The starting design was a nanobody (VHH) that sat against a loop-rich surface of the bacteriophage T5 Orf172 DNA-binding domain-containing protein from Paramuricea clavata. All structures and outcomes described here were computed, and none was measured.

Target, possibly one domain of the full protein: MQASPFQLCAAGSAFGPGCVYVMSYTHYRTNYYKIGCTSRDPNLRLKEIQRSEGNPAIMLVGFVNANEMNGAETAAQQAVIANGLVKDPARGGATDWFIGSLTPQQVLDVVRRAVYNYNRR

Starting binder: QVQLQESGGGLVQAGGSLRLSCAASGTISSNYSSGWYRQAPGKQREWVAGIDSGGFALYADFVKGRFTISRDNAKNTVFLQMNSLKPEDTAVYYCNRVYSVGNRIYNPWGKGTQVTVSS

Predicted starting complex, target first:
């Protein structure tokens, strides 16, 4: 069963609450990460992304609640770049896919710290 | 470690064509992603096109239909065929790659090649 919306996305901001998620897959020993936000259950978002990418191996690493999810997403993306992830040039433009040698848990930790700091602003 | 060099830029009239090349020096596998970017004076660098290790190509909305990215793994080179050029395509064009060796990620960039499209 999917997790409760209350467990995944905390109510708490006056406008724009949601969560920032980390999704990943590995292809030929290279780790790929999508860092995005959603106001819905991130497991529902995962299924949409798996379908649109044609890649059922994409998995949800984790998520973190955000008072204002769009700004938190930006902060998280800047934080992973500062920690050595690079945008995938094959998917540039509007897609938020990154390549890096960090483990999925390490990427999630970077994202959680960045969103925590963003929420206290 | 790997150095990239763009070539094939120059001055061309609107409606004309140019073919940019991005050659890599040094030993490199074909397992890399590559992209073309451009930067006009006073503007931010923007993504133009990309190609993955399997040869799948993707394009920014503004260039779809006019430009084609391709790769020749034997020559360790990535190309950007630019047709139907417009004055707004005037920019310095850069290529980059992203690849891994062991548990290190490398992201070299070329020095760029000027494309100037006259009206």
């Amino acid at each position: 069963m999917q997790a409760s919306p209350f467990q995944l996305c905390a109510a708490g901001s006056a406008f724009g609450p949601g969560c920032v998620y980390v999704m990943s897959y590995t292809h030929y020993r290279t780790n790929y990460y999508k860092i995005g936000c959603t106001s819905r259950d991130p497991n529902l978002r995962l299924k949409e992304i798996q379908r649109s990418e044609g890649n059922p191996a994409i998995m949800l690493v984790g998520f973190v609640n955000a008072n204002e999810m769009n700004g938190a997403e930006t902060a998280a993306q800047q934080a992973v770049i500062a920690n050595g992830l690079v945008k995938d040039p094959a998917r540039g433009g509007a897609t938020d896919w990154f390549i890096g040698s960090l483990t999925p848990q390490q990427v999630l930790d970077v994202v959680r710290r960045a969103v925590y700091n963003y929420n206290r602003r | 470690q790997v150095q990239l060099q763009e070539s094939g830029g120059g001055l061309v009239q609107a409606g004309g064509s140019l073919r940019l090349s991005c050659a890599a020096s040094g030993t490199i596998s074909s397992n890399y992603s590559s992209g073309w970017y451009r930067q006009a004076p006073g503007k931010q660098r923007e993504w133009v096109a990309g190609i993955d290790s399997g040869g799948f190509a993707l394009y920014a909305d503004f260039v779809k239909g006019r430009f084609t990215i391709s790769r020749d793994n034997a020559k360790n080179t990535v190309f950007l065929q630019m047709n139907s050029l417009k004055p707004e395509d005037t920019a310095v064009y850069y290529c980059n790659r992203v690849y891994s060796v062991g548990n290190r990620i490398y992201n070299p960039w070329g020095k760029g090649t000027q494309v100037t499209v006259s009206s």

Residues are numbered sequentially along each chain, without an antibody scheme. The binder's Ser33, Tyr37, Trp47, Asn96 and Val98 gathered around the target's Pro89, with Ser33 hydrogen-bonded to Asp88 and Trp47 to the proline's backbone. Trp47 also lay along the target's Arg91 to Gly93, while CDR3 covered Val86 and Ile99 to Ser101. Each step altered the template, meaning the best design so far, and was judged against it.

The first step was Tyr32Val + Ser53Tyr, in CDR1 and CDR2, where neither old residue had a steady contact with the target. The pair was a predicted winner for binding and became the template. Val32 stayed free, but Tyr53 packed on the target's His27 and Tyr32, while the binder's Asn103 and Ile105 lost their hold on Ser101. The ring probably spanned a gap too wide for serine, though neither swap was tested alone.

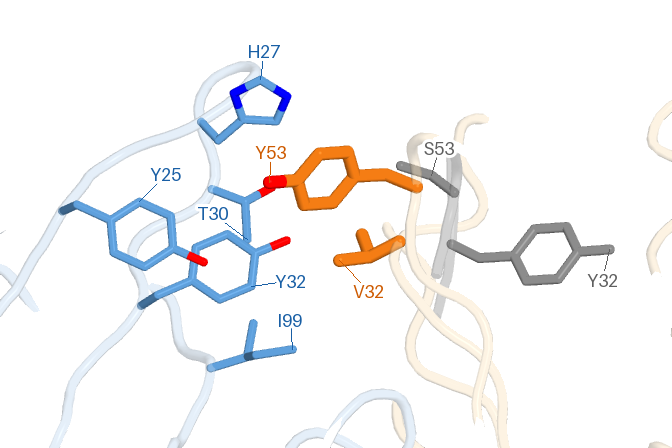
Ser53Tyr and Tyr32Val near the target's His27, Thr30 and Tyr32, with old side chains gray, new ones orange and target residues blue. Only one of the repeated predictions is pictured each time, with dashes for its possible hydrogen bonds; some don't hold up in repeat predictions, and the text doesn't count them.

Leu58Phe + Asn103Leu replaced a CDR2 leucine resting on the target's Arg91 and a CDR3 asparagine that now only grazed Ser101. The combination was predicted to be highly detrimental to binding. No reliable binding mode emerged, so there were no contacts to explain the loss.

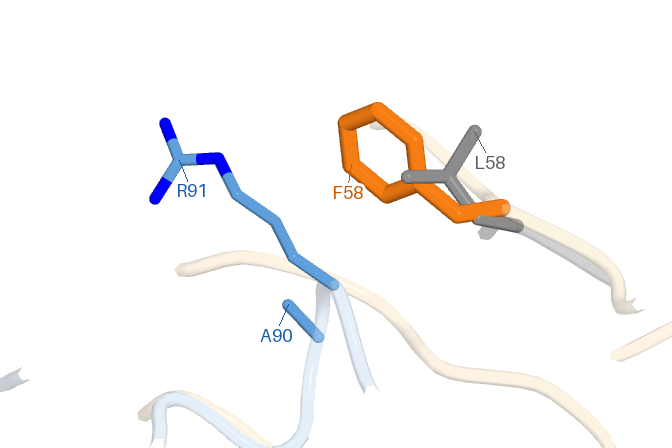
Leu58Phe beside the target's Ala90 and Arg91.

Ser34Lys + Gly50Lys changed two small residues, in CDR1 and CDR2, that brushed the target's Pro89 and Ala90. With these swaps, the modelled complex was far weaker. The binder could not be placed with confidence, perhaps because long, charged side chains had no room so near the loop.

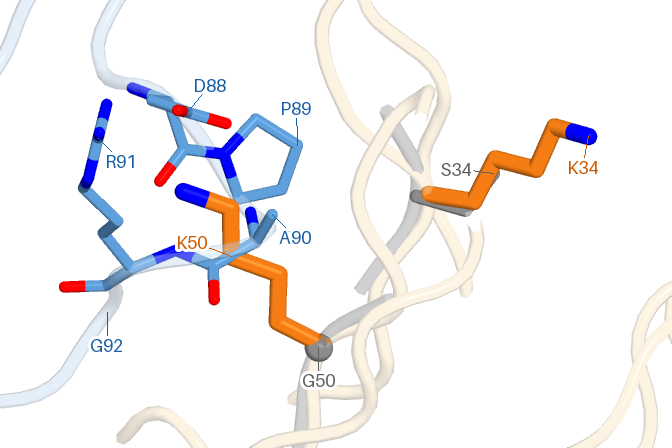
Gly50Lys and Ser34Lys overlaid on the template's pose, by the target's Asp88 to Gly92.

Next came Leu58Arg + Ile105Tyr. The leucine lay on the target's Arg91, and the CDR3 isoleucine on Gly100. The resulting complex was expected to be more stable, and both swaps were carried forward. Tyr105 spread over the target's Thr30, Ile99, Gly100 and Ser101, and Arg58 kept the packing on Arg91 despite their like charges. Tyr53 shifted from the target's His27 and Tyr32 to Tyr28. The broader cover at 105 was a plausible source of the gain, but the pairing left the credit undivided.

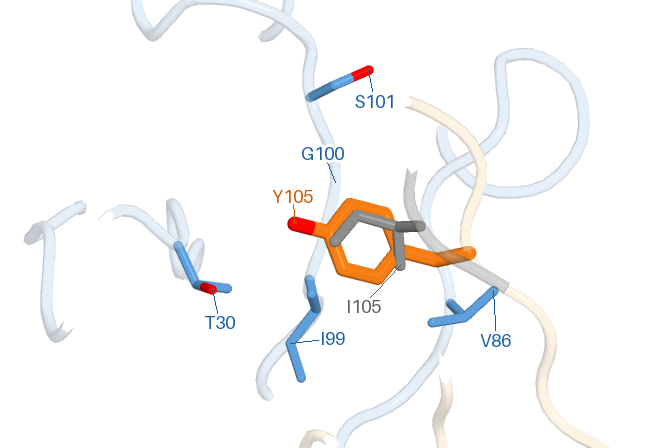
Ile105Tyr among the target's Thr30, Val86, Ile99, Gly100 and Ser101.

Gly35Ser + Tyr53Leu altered a CDR1 glycine at the fringe of the target's Pro89 and the ring lying on Tyr28. In predicted binding, the advantage went to the template. Ser35 packed on Pro89 and Leu53 still reached Tyr28, so the contacts offered no clear cause. Leucine may have been a poorer partner for the ring, or serine may have crowded the proline.

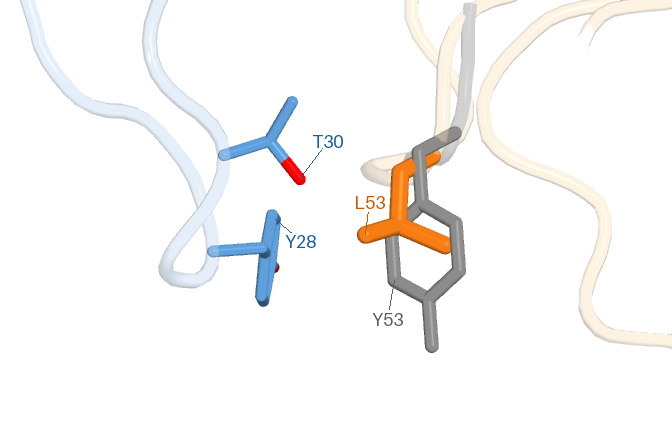
Tyr53Leu near the target's Tyr28 and Thr30.

Ser33Thr + Tyr105Gly changed the serine that held the target's Asp88 and Pro89, and the tyrosine covering Thr30 and Ile99 to Ser101. Together they sharply reduced predicted binding. Gly105 made no lasting contact. Thr33 kept the bond to Asp88 but packed on Ala90 instead of Pro89, which the binder's Asn96 also left. Both the missing ring and the disturbed grip on the proline probably mattered.

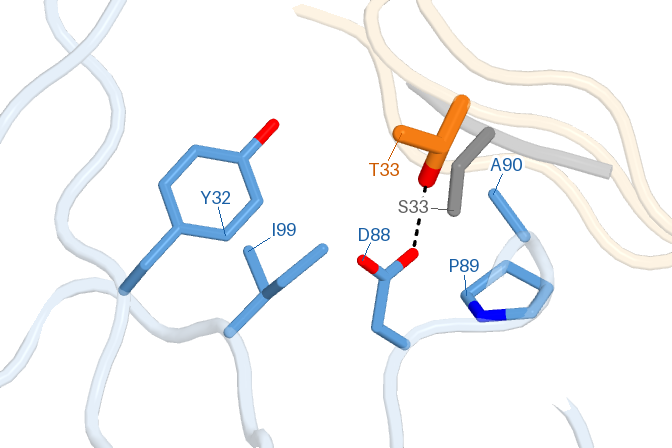
Ser33Thr beside the target's Asp88, Pro89 and Ala90.

Gly50Leu + Arg58Met replaced the glycine skirting the target's Pro89 and Ala90 and the arginine lying against Arg91. This pair was a heavy loser in the binding prediction. It gave no dependable pose. Methionine removed the like-charge pairing, so any relief from that was apparently outweighed, possibly by bulk at position 50.

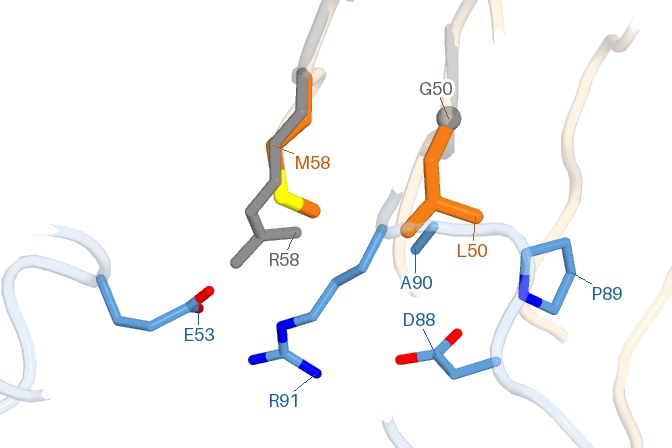
Arg58Met and Gly50Leu overlaid on the template's pose, near the target's Glu53 and Asp88 to Arg91.

Gly50Ile + Arg58Trp revisited the same residues, beside the target's Pro89, Ala90 and Arg91. It was predicted to do great harm to binding. The binder again found no settled position. A branched side chain at 50 may have obstructed the loop, although the large indole at 58 could also have been responsible.

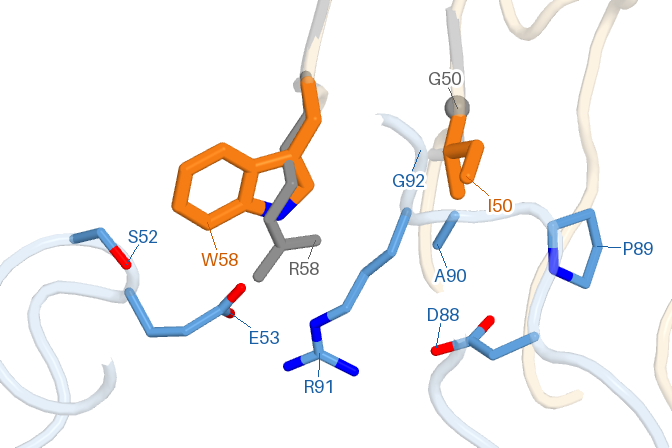
Arg58Trp and Gly50Ile overlaid on the template's pose, near the target's Ser52, Glu53 and Asp88 to Gly92.

Asp52Tyr + Tyr53Gln changed neighbors in CDR2, the first in slight contact with the target's Ala90 and the second packed on Tyr28. Once they were introduced, the computed complex was weaker. Yet Tyr52 packed on the target's Tyr32, Asp88 and Ala90 and hydrogen-bonded to Asp88 and Arg91, and Arg58 gained a salt bridge to the target's Glu53. Gln53 lost Tyr28, a contact that may have been worth more than these additions.

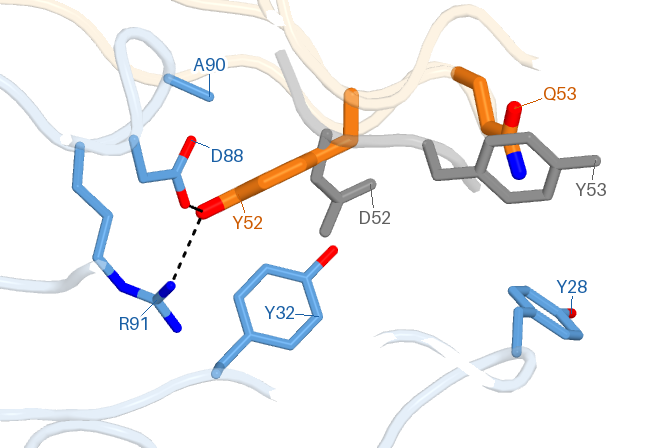
Asp52Tyr and Tyr53Gln among the target's Tyr28, Tyr32, Asp88, Ala90 and Arg91.

Asn31Ile was a single swap at a CDR1 residue with no steady target contact. The complex was predicted to become more stable, and the variant took over as the template. Ile31 did not engage the target either, but Ser33 gained a hydrogen bond to the backbone of Ala90, and Arg58 formed a salt bridge with the target's Glu53. The effect was presumably indirect, perhaps through the shape of CDR1.

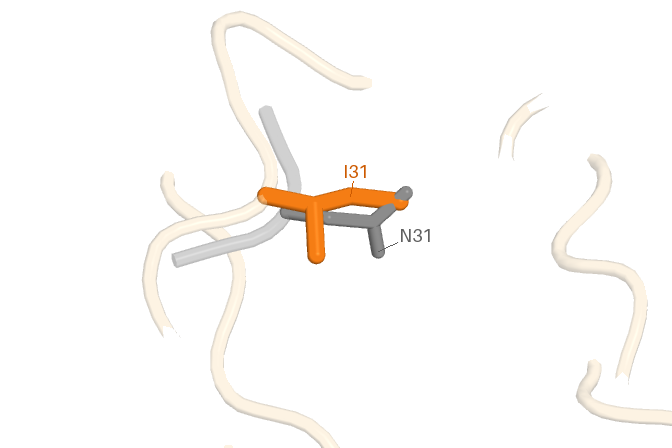
Asn31Ile, with no target residue close enough to be drawn.

Ser34Asp + Arg97Tyr changed a serine at the edge of the target's Pro89 and Ala90 and a CDR3 arginine just touching Pro89. The template came out ahead in modelled binding. Asp34 remained peripheral and Tyr97 had no steady contact. Tyr105 gained the target's Val86, but Tyr37 lost Pro89 and Trp47 lost Gly93, suggesting that the loop sat less snugly against the framework.

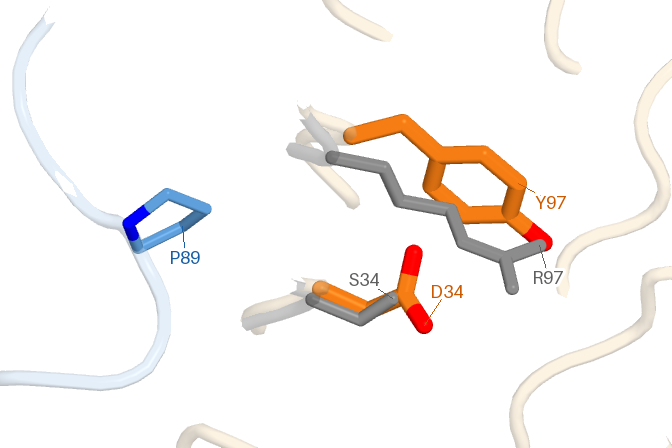
Ser34Asp and Arg97Tyr near the target's Pro89.

Gly50Thr + Asn107Thr replaced the glycine beside the target's Pro89 and Ala90 and a CDR3 asparagine resting on Val86. These swaps greatly lowered predicted binding. No trustworthy complex was obtained. Even threonine may have been too large at 50, though the change at 107 could not be cleared.

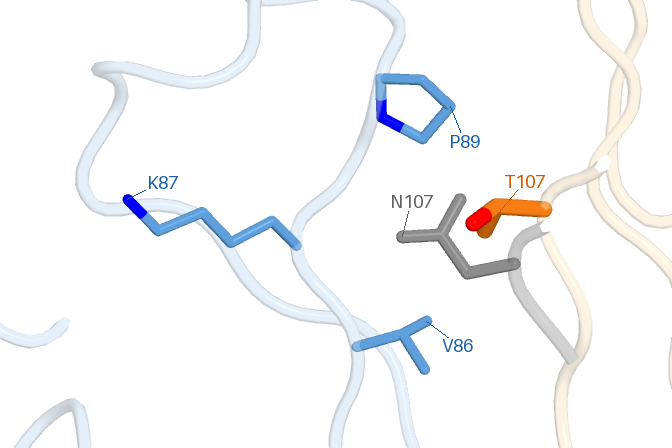
Asn107Thr near the target's Val86, Lys87 and Pro89.

Ser33Leu + Tyr53Trp enlarged two contact residues. The serine bonded to the target's Asp88 and Ala90 and packed on Pro89, while the tyrosine lay on Tyr28. The prediction made this pair a loser for binding by a wide margin. Leu33 packed on the target's Asp88 to Ala90 and Ile99, and Trp53 on His27 and Tyr28, but the serine's hydrogen bonds vanished and Tyr37 left Pro89. Extra hydrophobic surface seemingly could not replace a small polar anchor.

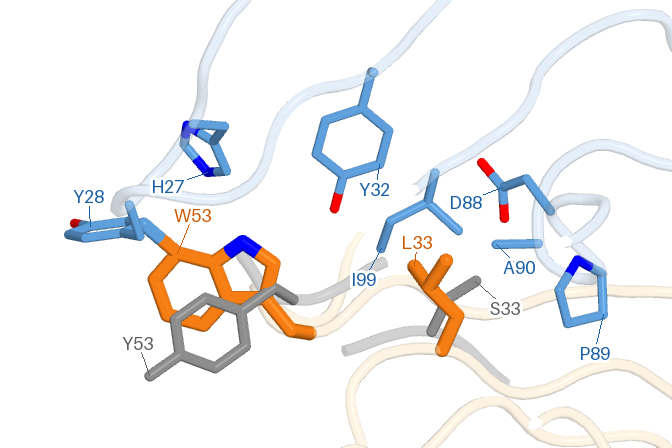
Ser33Leu and Tyr53Trp among the target's His27, Tyr28, Asp88 to Ala90 and Ile99.

Arg104Lys exchanged a CDR3 residue that had no regular contact with the target. It was predicted to be about neutral for binding, and the template was kept. Lysine also stayed clear of the target, and retaining the charge at an unengaged position probably changed little.

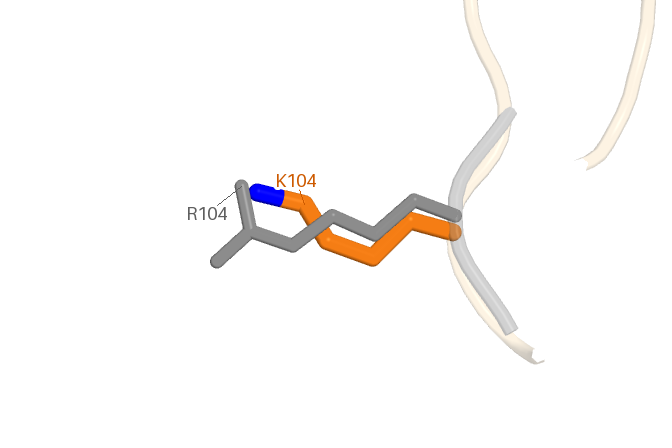
Arg104Lys, with no target residue within drawing distance.

Ser33Thr + Gly50Ser made small additions to the serine anchored on the target's Asp88 to Ala90 and to the glycine bordering Pro89 and Ala90. With both present, the modelled complex was much weaker. Ser50 packed on Ala90 and bonded to its backbone, but Thr33, though touching Pro89 and Ala90, made no hydrogen bonds. Trp47 lost its bond to Pro89, Asn96 its packing there, and Arg58 its packing on Arg91. Slight added bulk appeared enough to unseat the loop.

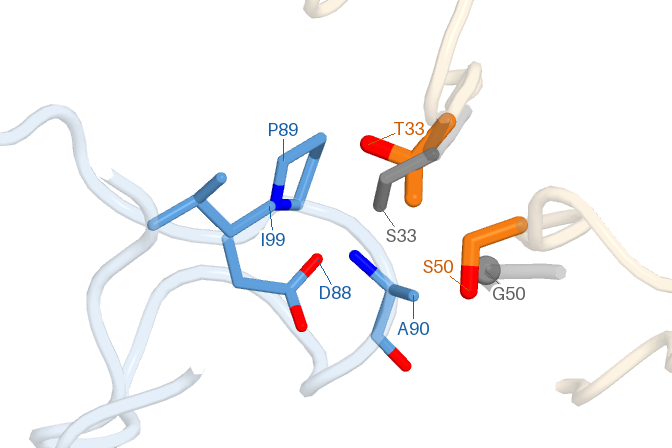
Ser33Thr and Gly50Ser around the target's Asp88, Pro89 and Ala90.

Ser34Val changed only the serine lightly touching the target's Pro89 and Ala90. The complex was expected to be less stable. Val34 was just as marginal, but neighboring Ser33 lost its packing on Pro89 and its bond to Ala90, and Trp47 lost Gly93. Since lysine and aspartate had also appeared here in poorer variants, the small serine probably helped keep Ser33 in position.

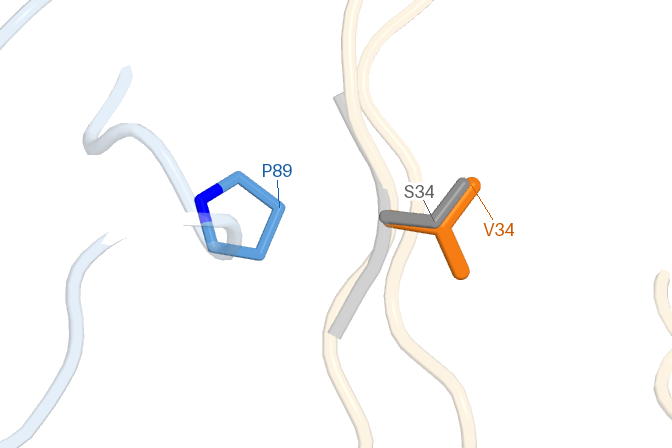
Ser34Val near the target's Pro89.

Val98Tyr enlarged the CDR3 residue nestled among the target's Val86, Pro89 and Ile99. The computed binding comparison favored the template. Tyr98 kept the same partners and Trp47 gained Ala90, but Tyr37 lost Pro89, Trp47 lost Gly93, and Asn103 lost its backbone bond to Ser101, which the template had regained. The ring likely pushed apart surfaces that valine allowed to meet.

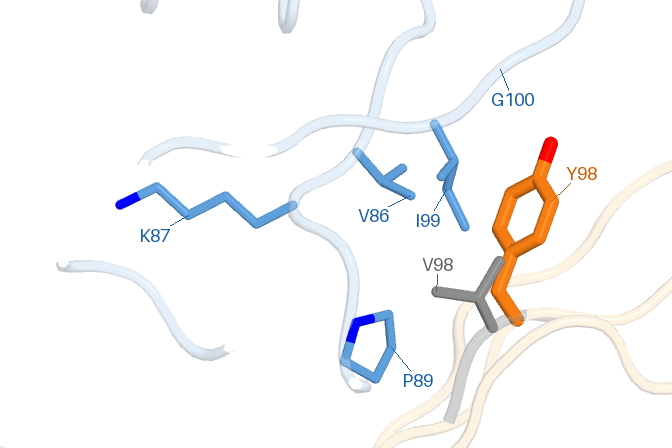
Val98Tyr among the target's Val86, Lys87, Pro89, Ile99 and Gly100.

Ser33Trp + Asp52Tyr replaced the serine holding the target's Asp88 to Ala90 and the aspartate grazing Ala90. The pair cut predicted binding severely, and no credible pose remained. Tyr52 had been accommodated in an earlier complex, so tryptophan in the serine's confined space was the likelier cause.

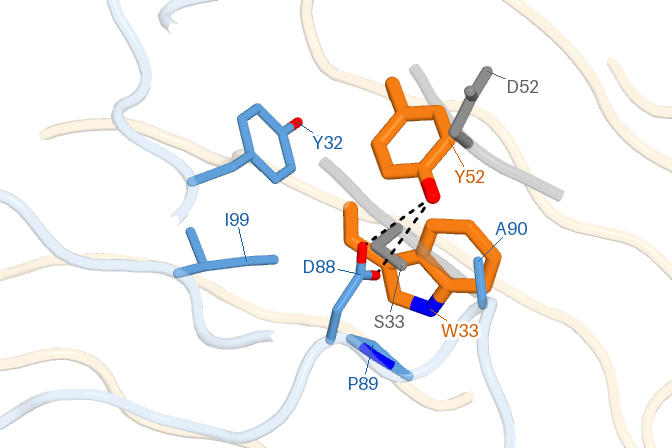
Ser33Trp and Asp52Tyr near the target's Tyr32, Asp88 to Ala90 and Ile99.

Tyr105Arg + Asn107Asp put charges in place of the ring over the target's Thr30 and Ile99 to Ser101 and the amide on Val86. It was a decided loser for predicted binding. Asp107 still packed on Val86, but Arg105 only skimmed the target's Arg29, Thr30, Ile99 and Gly100. As with glycine here, the loss of a broad, flat side chain was a likely cause, and a charge beside Val86 may have added to it.

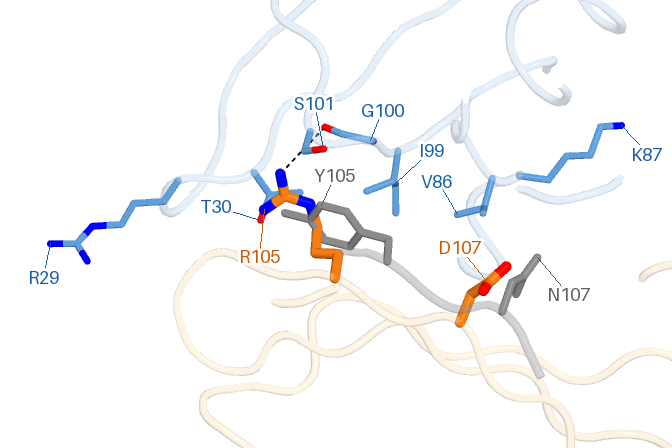
Tyr105Arg and Asn107Asp near the target's Arg29, Thr30, Val86 and Ile99 to Ser101.

The best design overall carried Asn31Ile + Tyr32Val + Ser53Tyr + Leu58Arg + Ile105Tyr. It was predicted to bind far better than the starting nanobody, and its interface was modelled with confidence.

Final binder: QVQLQESGGGLVQAGGSLRLSCAASGTISSIVSSGWYRQAPGKQREWVAGIDYGGFARYADFVKGRFTISRDNAKNTVFLQMNSLKPEDTAVYYCNRVYSVGNRYYNPWGKGTQVTVSS

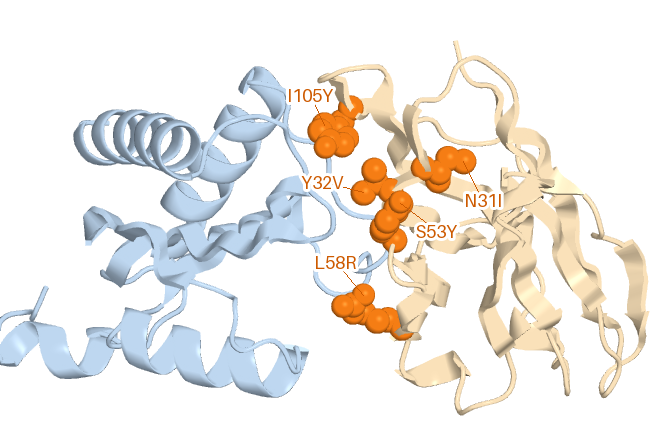
The whole final complex, with the target pale blue, the binder pale orange and side chains that differ from the start as orange spheres.

The predictions favored a close cradle for the target's loop from Asp88 to Gly93. On the binder, that meant Ser33 to hydrogen-bond with Asp88 and Ala90, Tyr37, Trp47 and Asn96 around Pro89, and a compact hydrophobic Val98 against Val86, Pro89 and Ile99. Asn103 and Asn107 held the target's Ser101 and Val86 alongside. Larger side chains were favored at the rim, with tyrosine at 53 on the target's Tyr28, tyrosine at 105 across Thr30 and Ile99 to Ser101, and arginine at 58 reaching the target's Glu53. Isoleucine at 31 helped without a steady contact of its own.

The predictions disfavored added bulk near the loop. Single swaps showed this at binder positions 34 and 98, and every variant that replaced Ser33 or Gly50 fared far worse, although each carried a second swap. Variants that gave up either rim tyrosine also fell behind, again always in pairs. New contacts were a poor guide when they came at the expense of the fit around the target's Pro89.